# Designing a minibinder against a DUF3574 protein

The target is a DUF3574 domain-containing protein from Planctomycetaceae; the sequence used may be one domain of it. Its binding site lies mostly on β-strands and mixes aromatic and charged side chains.

Target sequence: MKKFMTYLPLADNDGNAFPQSVIDGIIEDLCATFGGCTVGSTGTGYWKDGETLYVDKNISVSVAIDENSVEQAKAKVKEIGQLLKQEAMYFELFHSNVEIL

Starting minibinder, 79 residues: SYEMLDLMNEEDKAEFMALMNEAERIQKAQGASRGFVQLPDIDGDEVKPEYVHVPHDEEMKQKFLAFFQRVLAKYKAQQ

In silico complex, binder last:
Amino acid sequence: MKKFMTYLPLADNDGNAFPQSVIDGIIEDLCATFGGCTVGSTGTGYWKDGETLYVDKNISVSVAIDENSVEQAKAKVKEIGQLLKQEAMYFELFHSNVEIL
Amino acid sequence: SYEMLDLMNEEDKAEFMALMNEAERIQKAQGASRGFVQLPDIDGDEVKPEYVHVPHDEEMKQKFLAFFQRVLAKYKAQQ
């Protein structure tokens, strides 16, 4: 069992808010595709590329996945980034250790 | 909730950019395409350690945490 985390931007690159139905639809698709997700809090992402600072309002989403689904998860996040016209998307993978004592 | 950038004076913004430059360098050396720091919206009086997310660098996380704590404390003292 693994978990990944991503941040969904709440506005496009021009500052126009995405309709809530778009954000909700992405979350629902993630939950349906992988079988479990947690919607976290809103926040601000600070992105740096050379001399440019980009500032995004976003919401965190954590998704439980099978170990065999990591590449599918990366592909899904890339697809979401394309849908939202983002140049980069956050993806962090977490490992869990299970012990029976 | 707070947008921390709005709480920063010019000296704070210069310090923040220096921290962002350092984070970018470290993260790109580890294969990232860009520097990134996340801070959730704060609905209280402090910046807790778990609020600051700096991928793959605990030292940078602690530097950003200390910076955000100072900025918020300064703002709260002026209220």
């Amino acid at each position: 069992m693994k978990k990944f985390m991503t941040y969904l931007p709440l506005a496009d690159n021009d500052g126009n808010a995405f309709p809530q139905s778009v954000i909700d639809g992405i979350i629902e698709d993630l939950c349906a595709t992988f079988g479990g997700c947690t919607v976290g809090s809103t926040g601000t992402g600070y992105w740096k590329d050379g001399e440019t600072l980009y500032v995004d309002k976003n919401i965190s989403v954590s998704v439980a996945i099978d170990e065999n689904s990591v590449e599918q998860a990366k592909a899904k996040v890339k697809e979401i980034g394309q849908l939202l016209k983002q140049e980069a998307m956050y993806f962090e993978l977490f490992h869990s250790n299970v012990e029976i004592l | 909730s707070y947008e921390m950038l709005d709480l920063m004076n010019e000296e704070d913004k210069a310090e923040f950019m220096a921290l962002m430059n350092e984070a970018e360098r470290i993260q790109k050396a580890q294969g990232a395409s860009r520097g990134f720091v996340q801070l959730p919206d704060i609905d209280g009086d402090e910046v807790k350690p778990e609020y600051v997310h700096v991928p793959h660098d605990e030292e940078m996380k602690q530097k950003f945490l200390a910076f955000f704590q100072r900025v918020l404390a300064k703002y709260k003292a002026q209220q």

The binder's strand pairs with the backbone of target T44, Y46 and K48, while its first helix covers target Y46, K48 and L53. Below, residues belong to the binder unless labelled as the target's. Each design mutates the parent, meaning the best design so far. All structures and binding effects here are computed predictions, not experimental findings.

## The paired strand and the helix beside it

The first design, P40→A, replaces a strand proline that only grazes target S41, T42 and G43. Predicted affinity is much lower, and the binder cannot be placed with confidence. Such light contacts do not explain the loss.

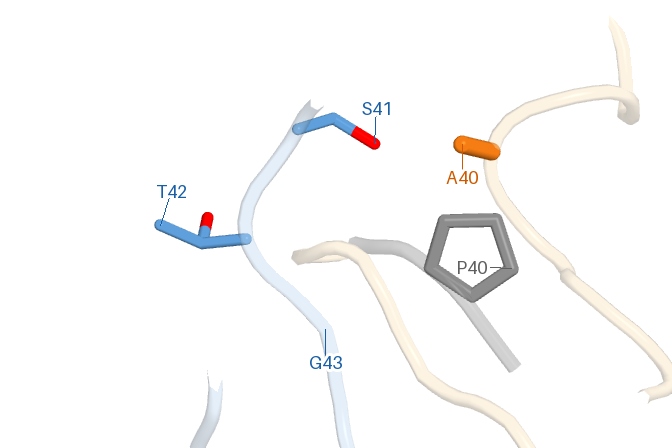
P40→A overlaid on the parent's pose near target S41, T42 and G43, with the old side chain gray, the new orange and target residues blue. Dashes in these pictures mark polar contacts in a single prediction; the description keeps to bonds found in a majority of the models.

Next come M20→Q, Q38→H and D41→E. Helix residue M20 rests on target Y46, K48 and L53; Q38 touches target Y7 and hydrogen-bonds to target G45 and N58; loop residue D41 bonds to target T42 and K57. The modelled interface deteriorates. H38 adds packing, but Q20 leaves target Y46 and E41 lacks the salt bridge to target K57; either loss could contribute.

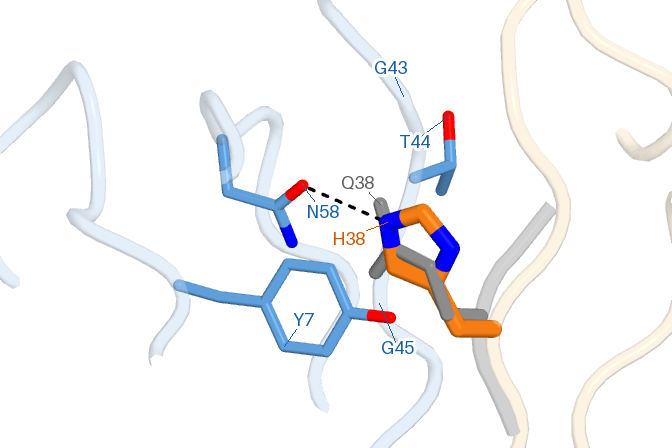
Q38→H beside target Y7, G43, T44 and N58.

K28→E reverses the charge of a helix residue that forms a salt bridge with target D49. This is predicted to be severely damaging, leaving no reliable pose. Repulsion between two carboxylates probably replaces the attraction.

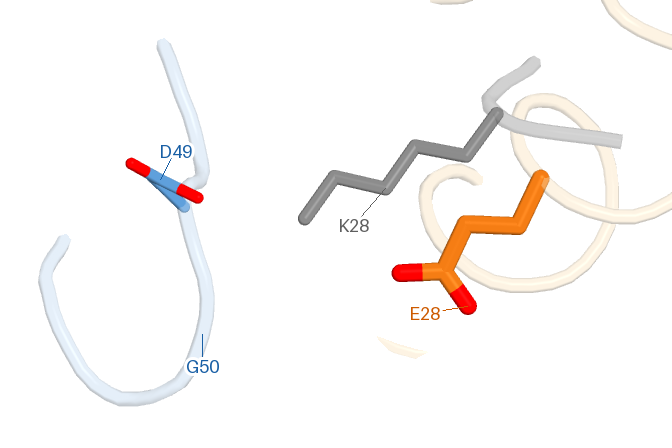
K28→E overlaid on the parent's pose near target D49 and G50.

L5→M, Q38→F and P49→E alter a loop leucine brushing target Y46 and V55, the hydrogen-bonding strand glutamine, and a loop proline with no steady contact. The design is predicted to bind more tightly and becomes the parent. M5 settles on target Y46 and L53, and F38 on target Y7, G43 and T44. Added nonpolar packing plausibly outweighs the lost hydrogen bonds, though no single mutation can be credited.

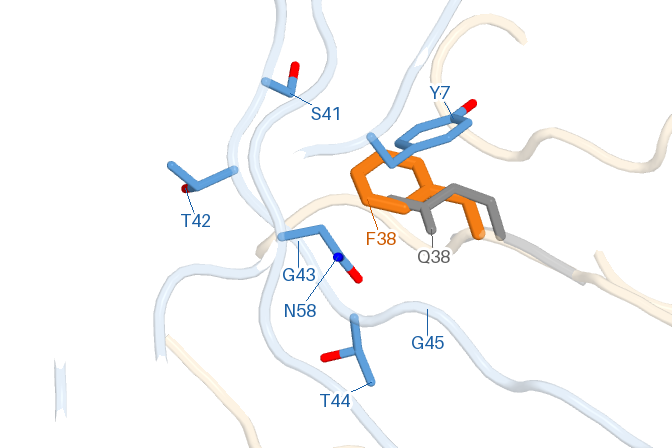
Q38→F beside target Y7, G43, T44 and N58.

## Around the target's charged turn

In F16→Y, E24→V and H56→D, the outgoing phenylalanine touches target Y46 and the histidine target E92. E24, on the helix, pairs with target K48 and hydrogen-bonds to the backbone of target G50. Predicted affinity is far lower. Y16 keeps its contact, D56 has none, and V24 merely leans on target K48. Losing E24's polar bonds, along with K28's salt bridge, may be responsible.

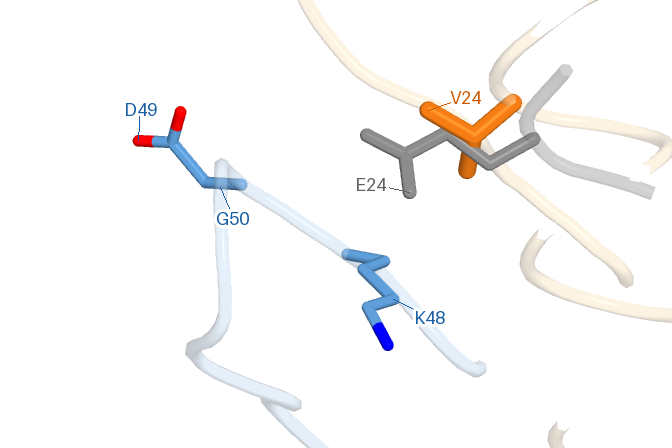
E24→V beside target K48, D49 and G50.

E24→R, R34→H and D41→E change three salt-bridging residues: E24 pairs with target K48, loop residue R34 with target E87, and D41 with target K57. Together they are predicted to diminish binding sharply. R24 now pairs with target D49 and E41 keeps its bridge, but the bridges to target K48 and E87 disappear. The original charge arrangement seems the better match.

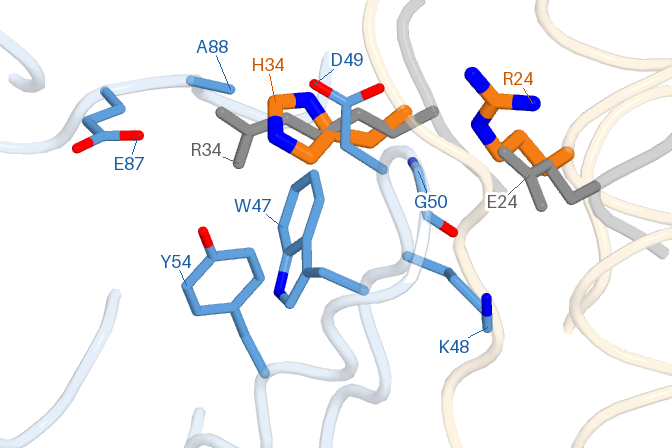
R34→H and E24→R among target W47, K48, D49 and E87.

## The target's sheet and its tyrosines

A29→E, P40→A and H56→E involve a helix alanine without steady contact, the proline now resting on target S41, and the loop histidine against target E92. The modelled interface improves, and all three carry forward. The contacts offer no clear reason: E29 makes none, A40 only skims the target, and E56 sits near the like charge of target E92. Since P40→A alone is damaging in the starting design, its effect apparently depends on the surrounding sequence.

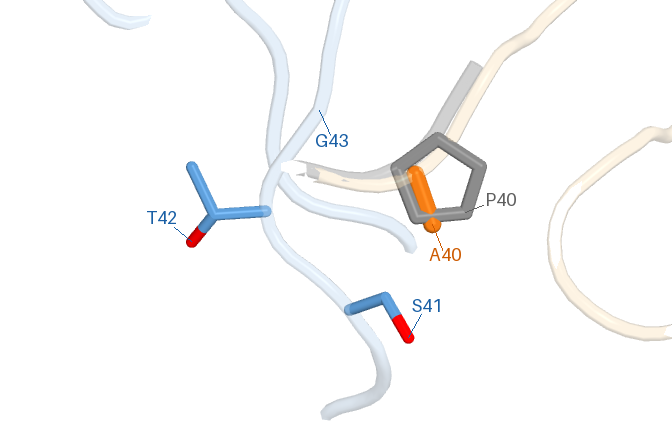
P40→A beside target S41, T42 and G43.

F16→R replaces a helix ring lying against target Y46 and L53. The design is predicted to bind much more weakly, with no dependable placement. A likely cause is the cost of burying a charge among hydrophobic side chains.

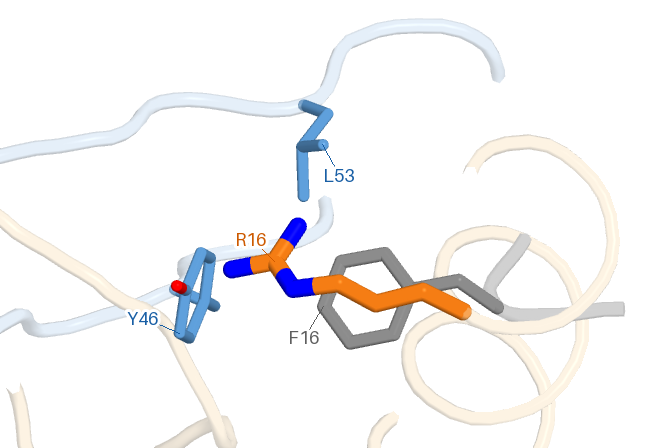
F16→R overlaid on the parent's pose near target Y46 and L53.

F38→W enlarges the strand ring that covers target Y7, G43 and T44. The mutation is predicted to be advantageous, giving a new parent. W38 keeps those contacts, reaches target S41 and hydrogen-bonds to target N58. Tryptophan appears to combine phenylalanine's broad packing with a polar bond like glutamine's, and target G43, lacking a side chain, leaves room for it.

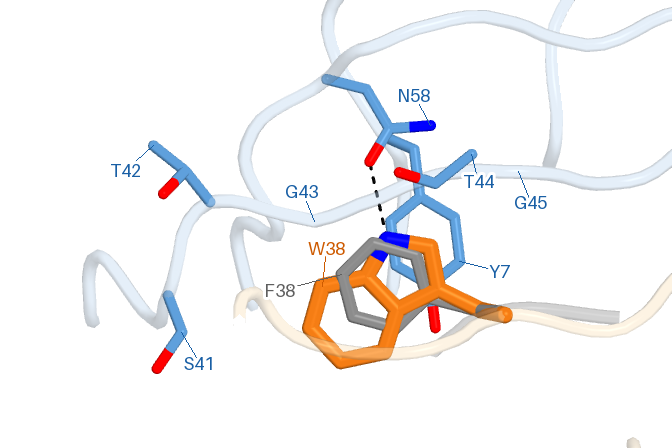
F38→W beside target Y7, S41, G43, T44 and N58.

E3→F, H53→Y and F68→M replace a loop glutamate paired with target K57, a loop histidine hydrogen-bonded to target E92, and a second-helix ring that scarcely reaches target Y46. The modelled interface deteriorates badly. F3 packs against target T44 and K57, Y53 engages target Y7, Y90 and E92, and M68 makes no steady contact. The additions may fail to repay the lost salt bridge and the withdrawal of M5 and M20 from target L53.

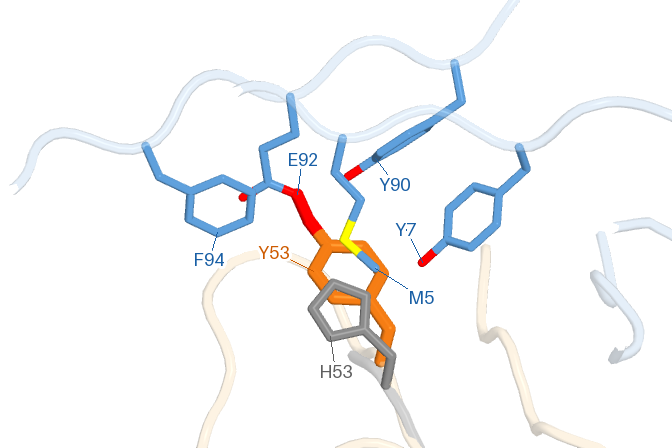
H53→Y among target Y7, Y90 and E92.

M5→L, N21→D and E49→P restore two starting residues and add a helix charge. M5 lies on target Y46 and L53, N21 hydrogen-bonds to target K48, and E49 has no steady partner. Predicted affinity is about the same, so the parent stays. L5 touches target Y46 and V55, F16 reaches target L53, and D21 forms a salt bridge with target K48, suggesting an even exchange of contacts.

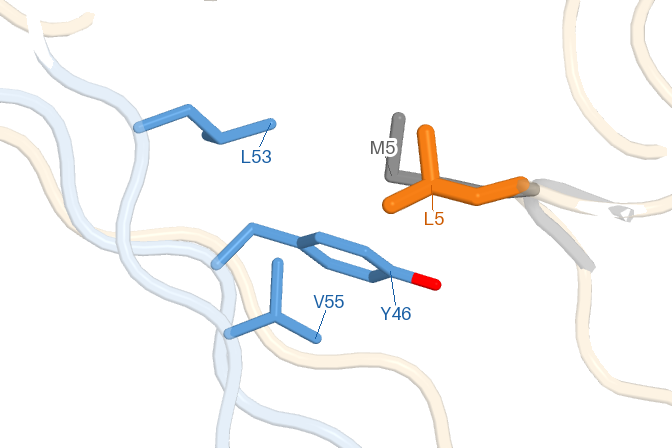
M5→L beside target Y46, L53 and V55.

F16→A removes the helix ring resting on target Y46. This is predicted to be tolerated, with too little change to displace the parent. A16 has no steady contact, and M5 slips off target L53. The ring seems dispensable here, so the arginine result probably reflects what arginine introduces more than what it removes.

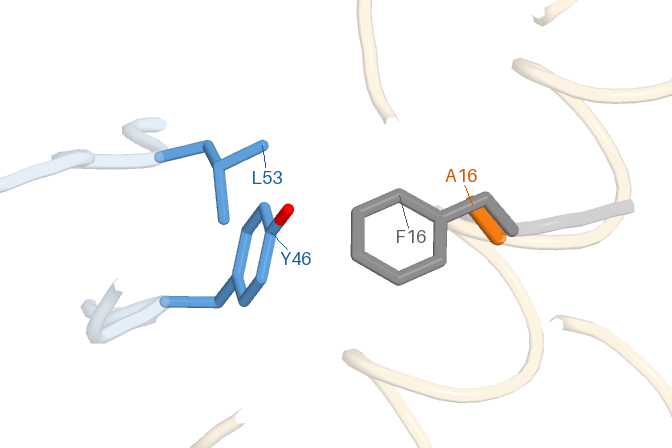
F16→A beside target Y46 and L53.

## The two ends of the binder's strand

G35→Q, D41→T and H53→W come together. G35 pairs with the backbone of target K48, D41 holds target T42 and K57, and H53 bonds to target E92. Much weaker binding is predicted, and no trustworthy pose emerges. Disturbing both strand ends could loosen the pairing, but the bulky tryptophan may also contribute.

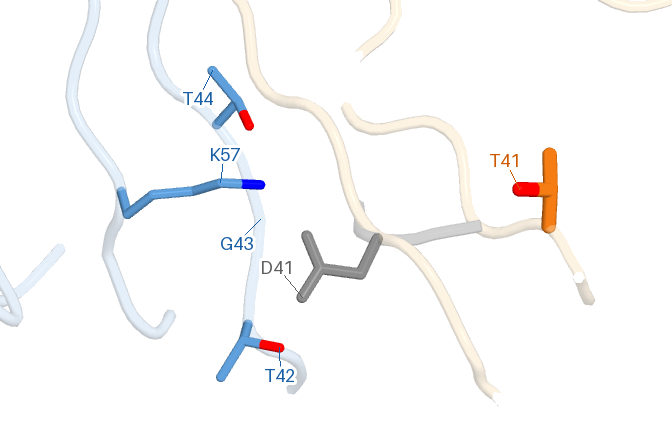
D41→T overlaid on the parent's pose near target T42 and K57.

M17→R, D41→R and H53→A change a helix methionine lying on target K48 and L53, plus the same aspartate and histidine. Predicted affinity is again far lower, and the binder's position is uncertain. In the parent's pose both arginines would sit near target lysines, making repulsion a reasonable guess.

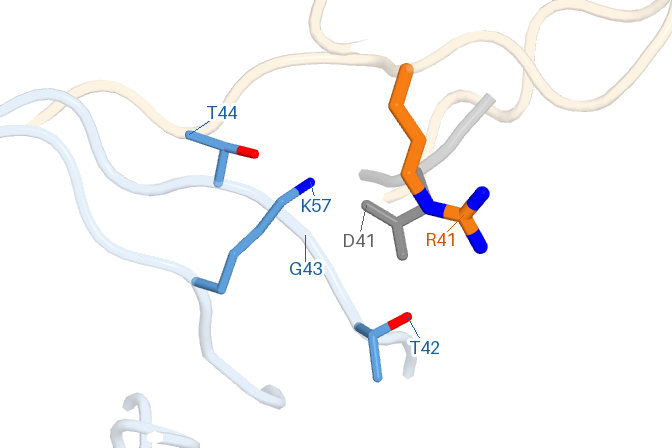
D41→R overlaid on the parent's pose near target T42 and K57.

R34→K, G35→K and D41→M alter both backbone-paired ends and the arginine that contacts target W47, D49 and E87. The combination is predicted to be highly damaging. The binder shifts: K34 disengages, K35 bridges to target D49 and E87, and M41 moves onto target Y7, G43 and S60. These contacts apparently cannot replace the original pairing and K28's lost salt bridge.

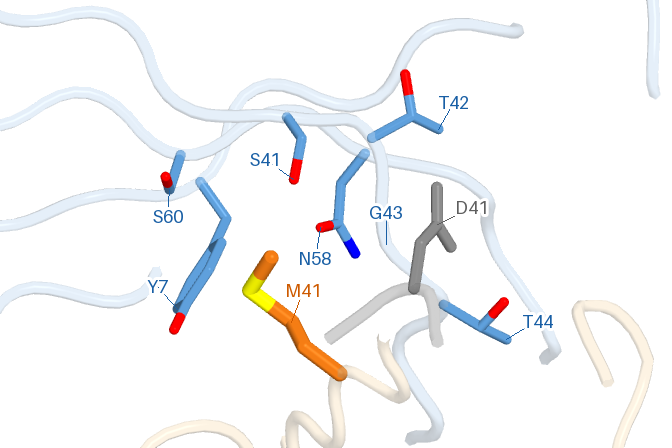
D41→M near target Y7, G43 and S60, with the parent overlaid on the new pose.

M5→G, M17→E and G35→I replace two methionines that share target L53, and the glycine paired with target K48. They are predicted to diminish binding greatly. I35 keeps the backbone bond, but G5 hardly reaches target Y46, E17 loses contact, and R34 leaves target W47. Stripping the hydrophobic cover is one plausible cause, and crowding by isoleucine another.

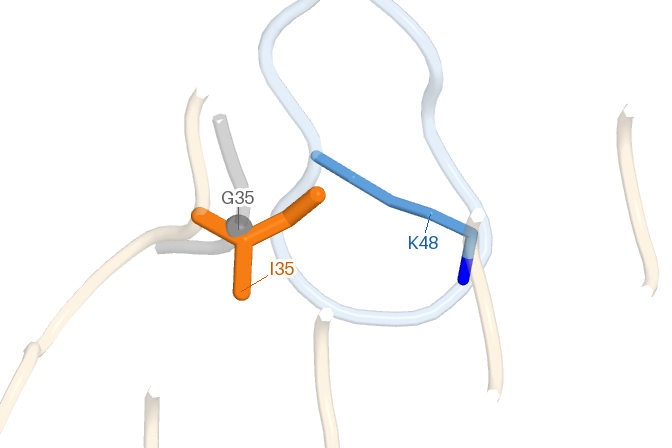
G35→I beside target K48.

## The interface as a whole

The best design is the one produced by F38→W. Relative to the start it carries L5→M, A29→E, Q38→W, P40→A, P49→E and H56→E. Its predicted affinity is much higher, and its interface is modelled with confidence.

Final sequence: SYEMMDLMNEEDKAEFMALMNEAERIQKEQGASRGFVWLADIDGDEVKEEYVHVPEDEEMKQKFLAFFQRVLAKYKAQQ

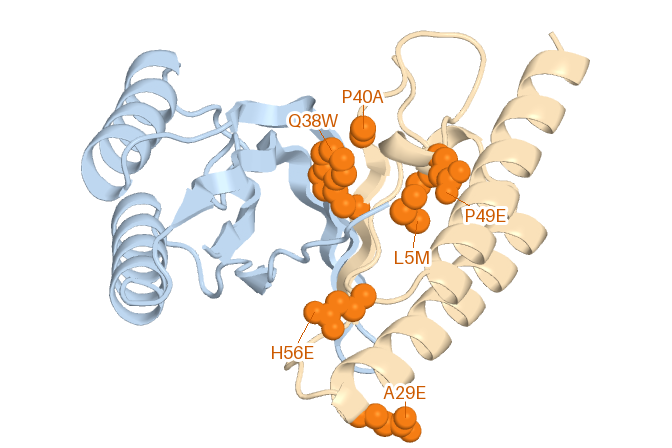
The final complex, with the target pale blue, the binder pale orange and side chains that differ from the start as orange spheres.

The predictions favor a binder whose G35, V37, L39 and D41 pair with the target's backbone, with aromatic rings at 36 and 38 beside target Y7. Tryptophan at 38, offering both packing and a hydrogen bond, is the only gain traced to a single mutation. Hydrophobic side chains at 5, 17 and 20 cover the patch around target Y46 and L53, while position 16 can be small.

Around this core, the predictions favor complementary charges: acidic residues at 3 and 41 for target K57, glutamate at 24 for target K48, lysine at 28 for target D49, and arginine at 34 for target E87. They disfavor glutamate at 28 and arginine at 16. Replacing G35, D41 or H53 also looks risky, although that evidence comes entirely from combined mutations.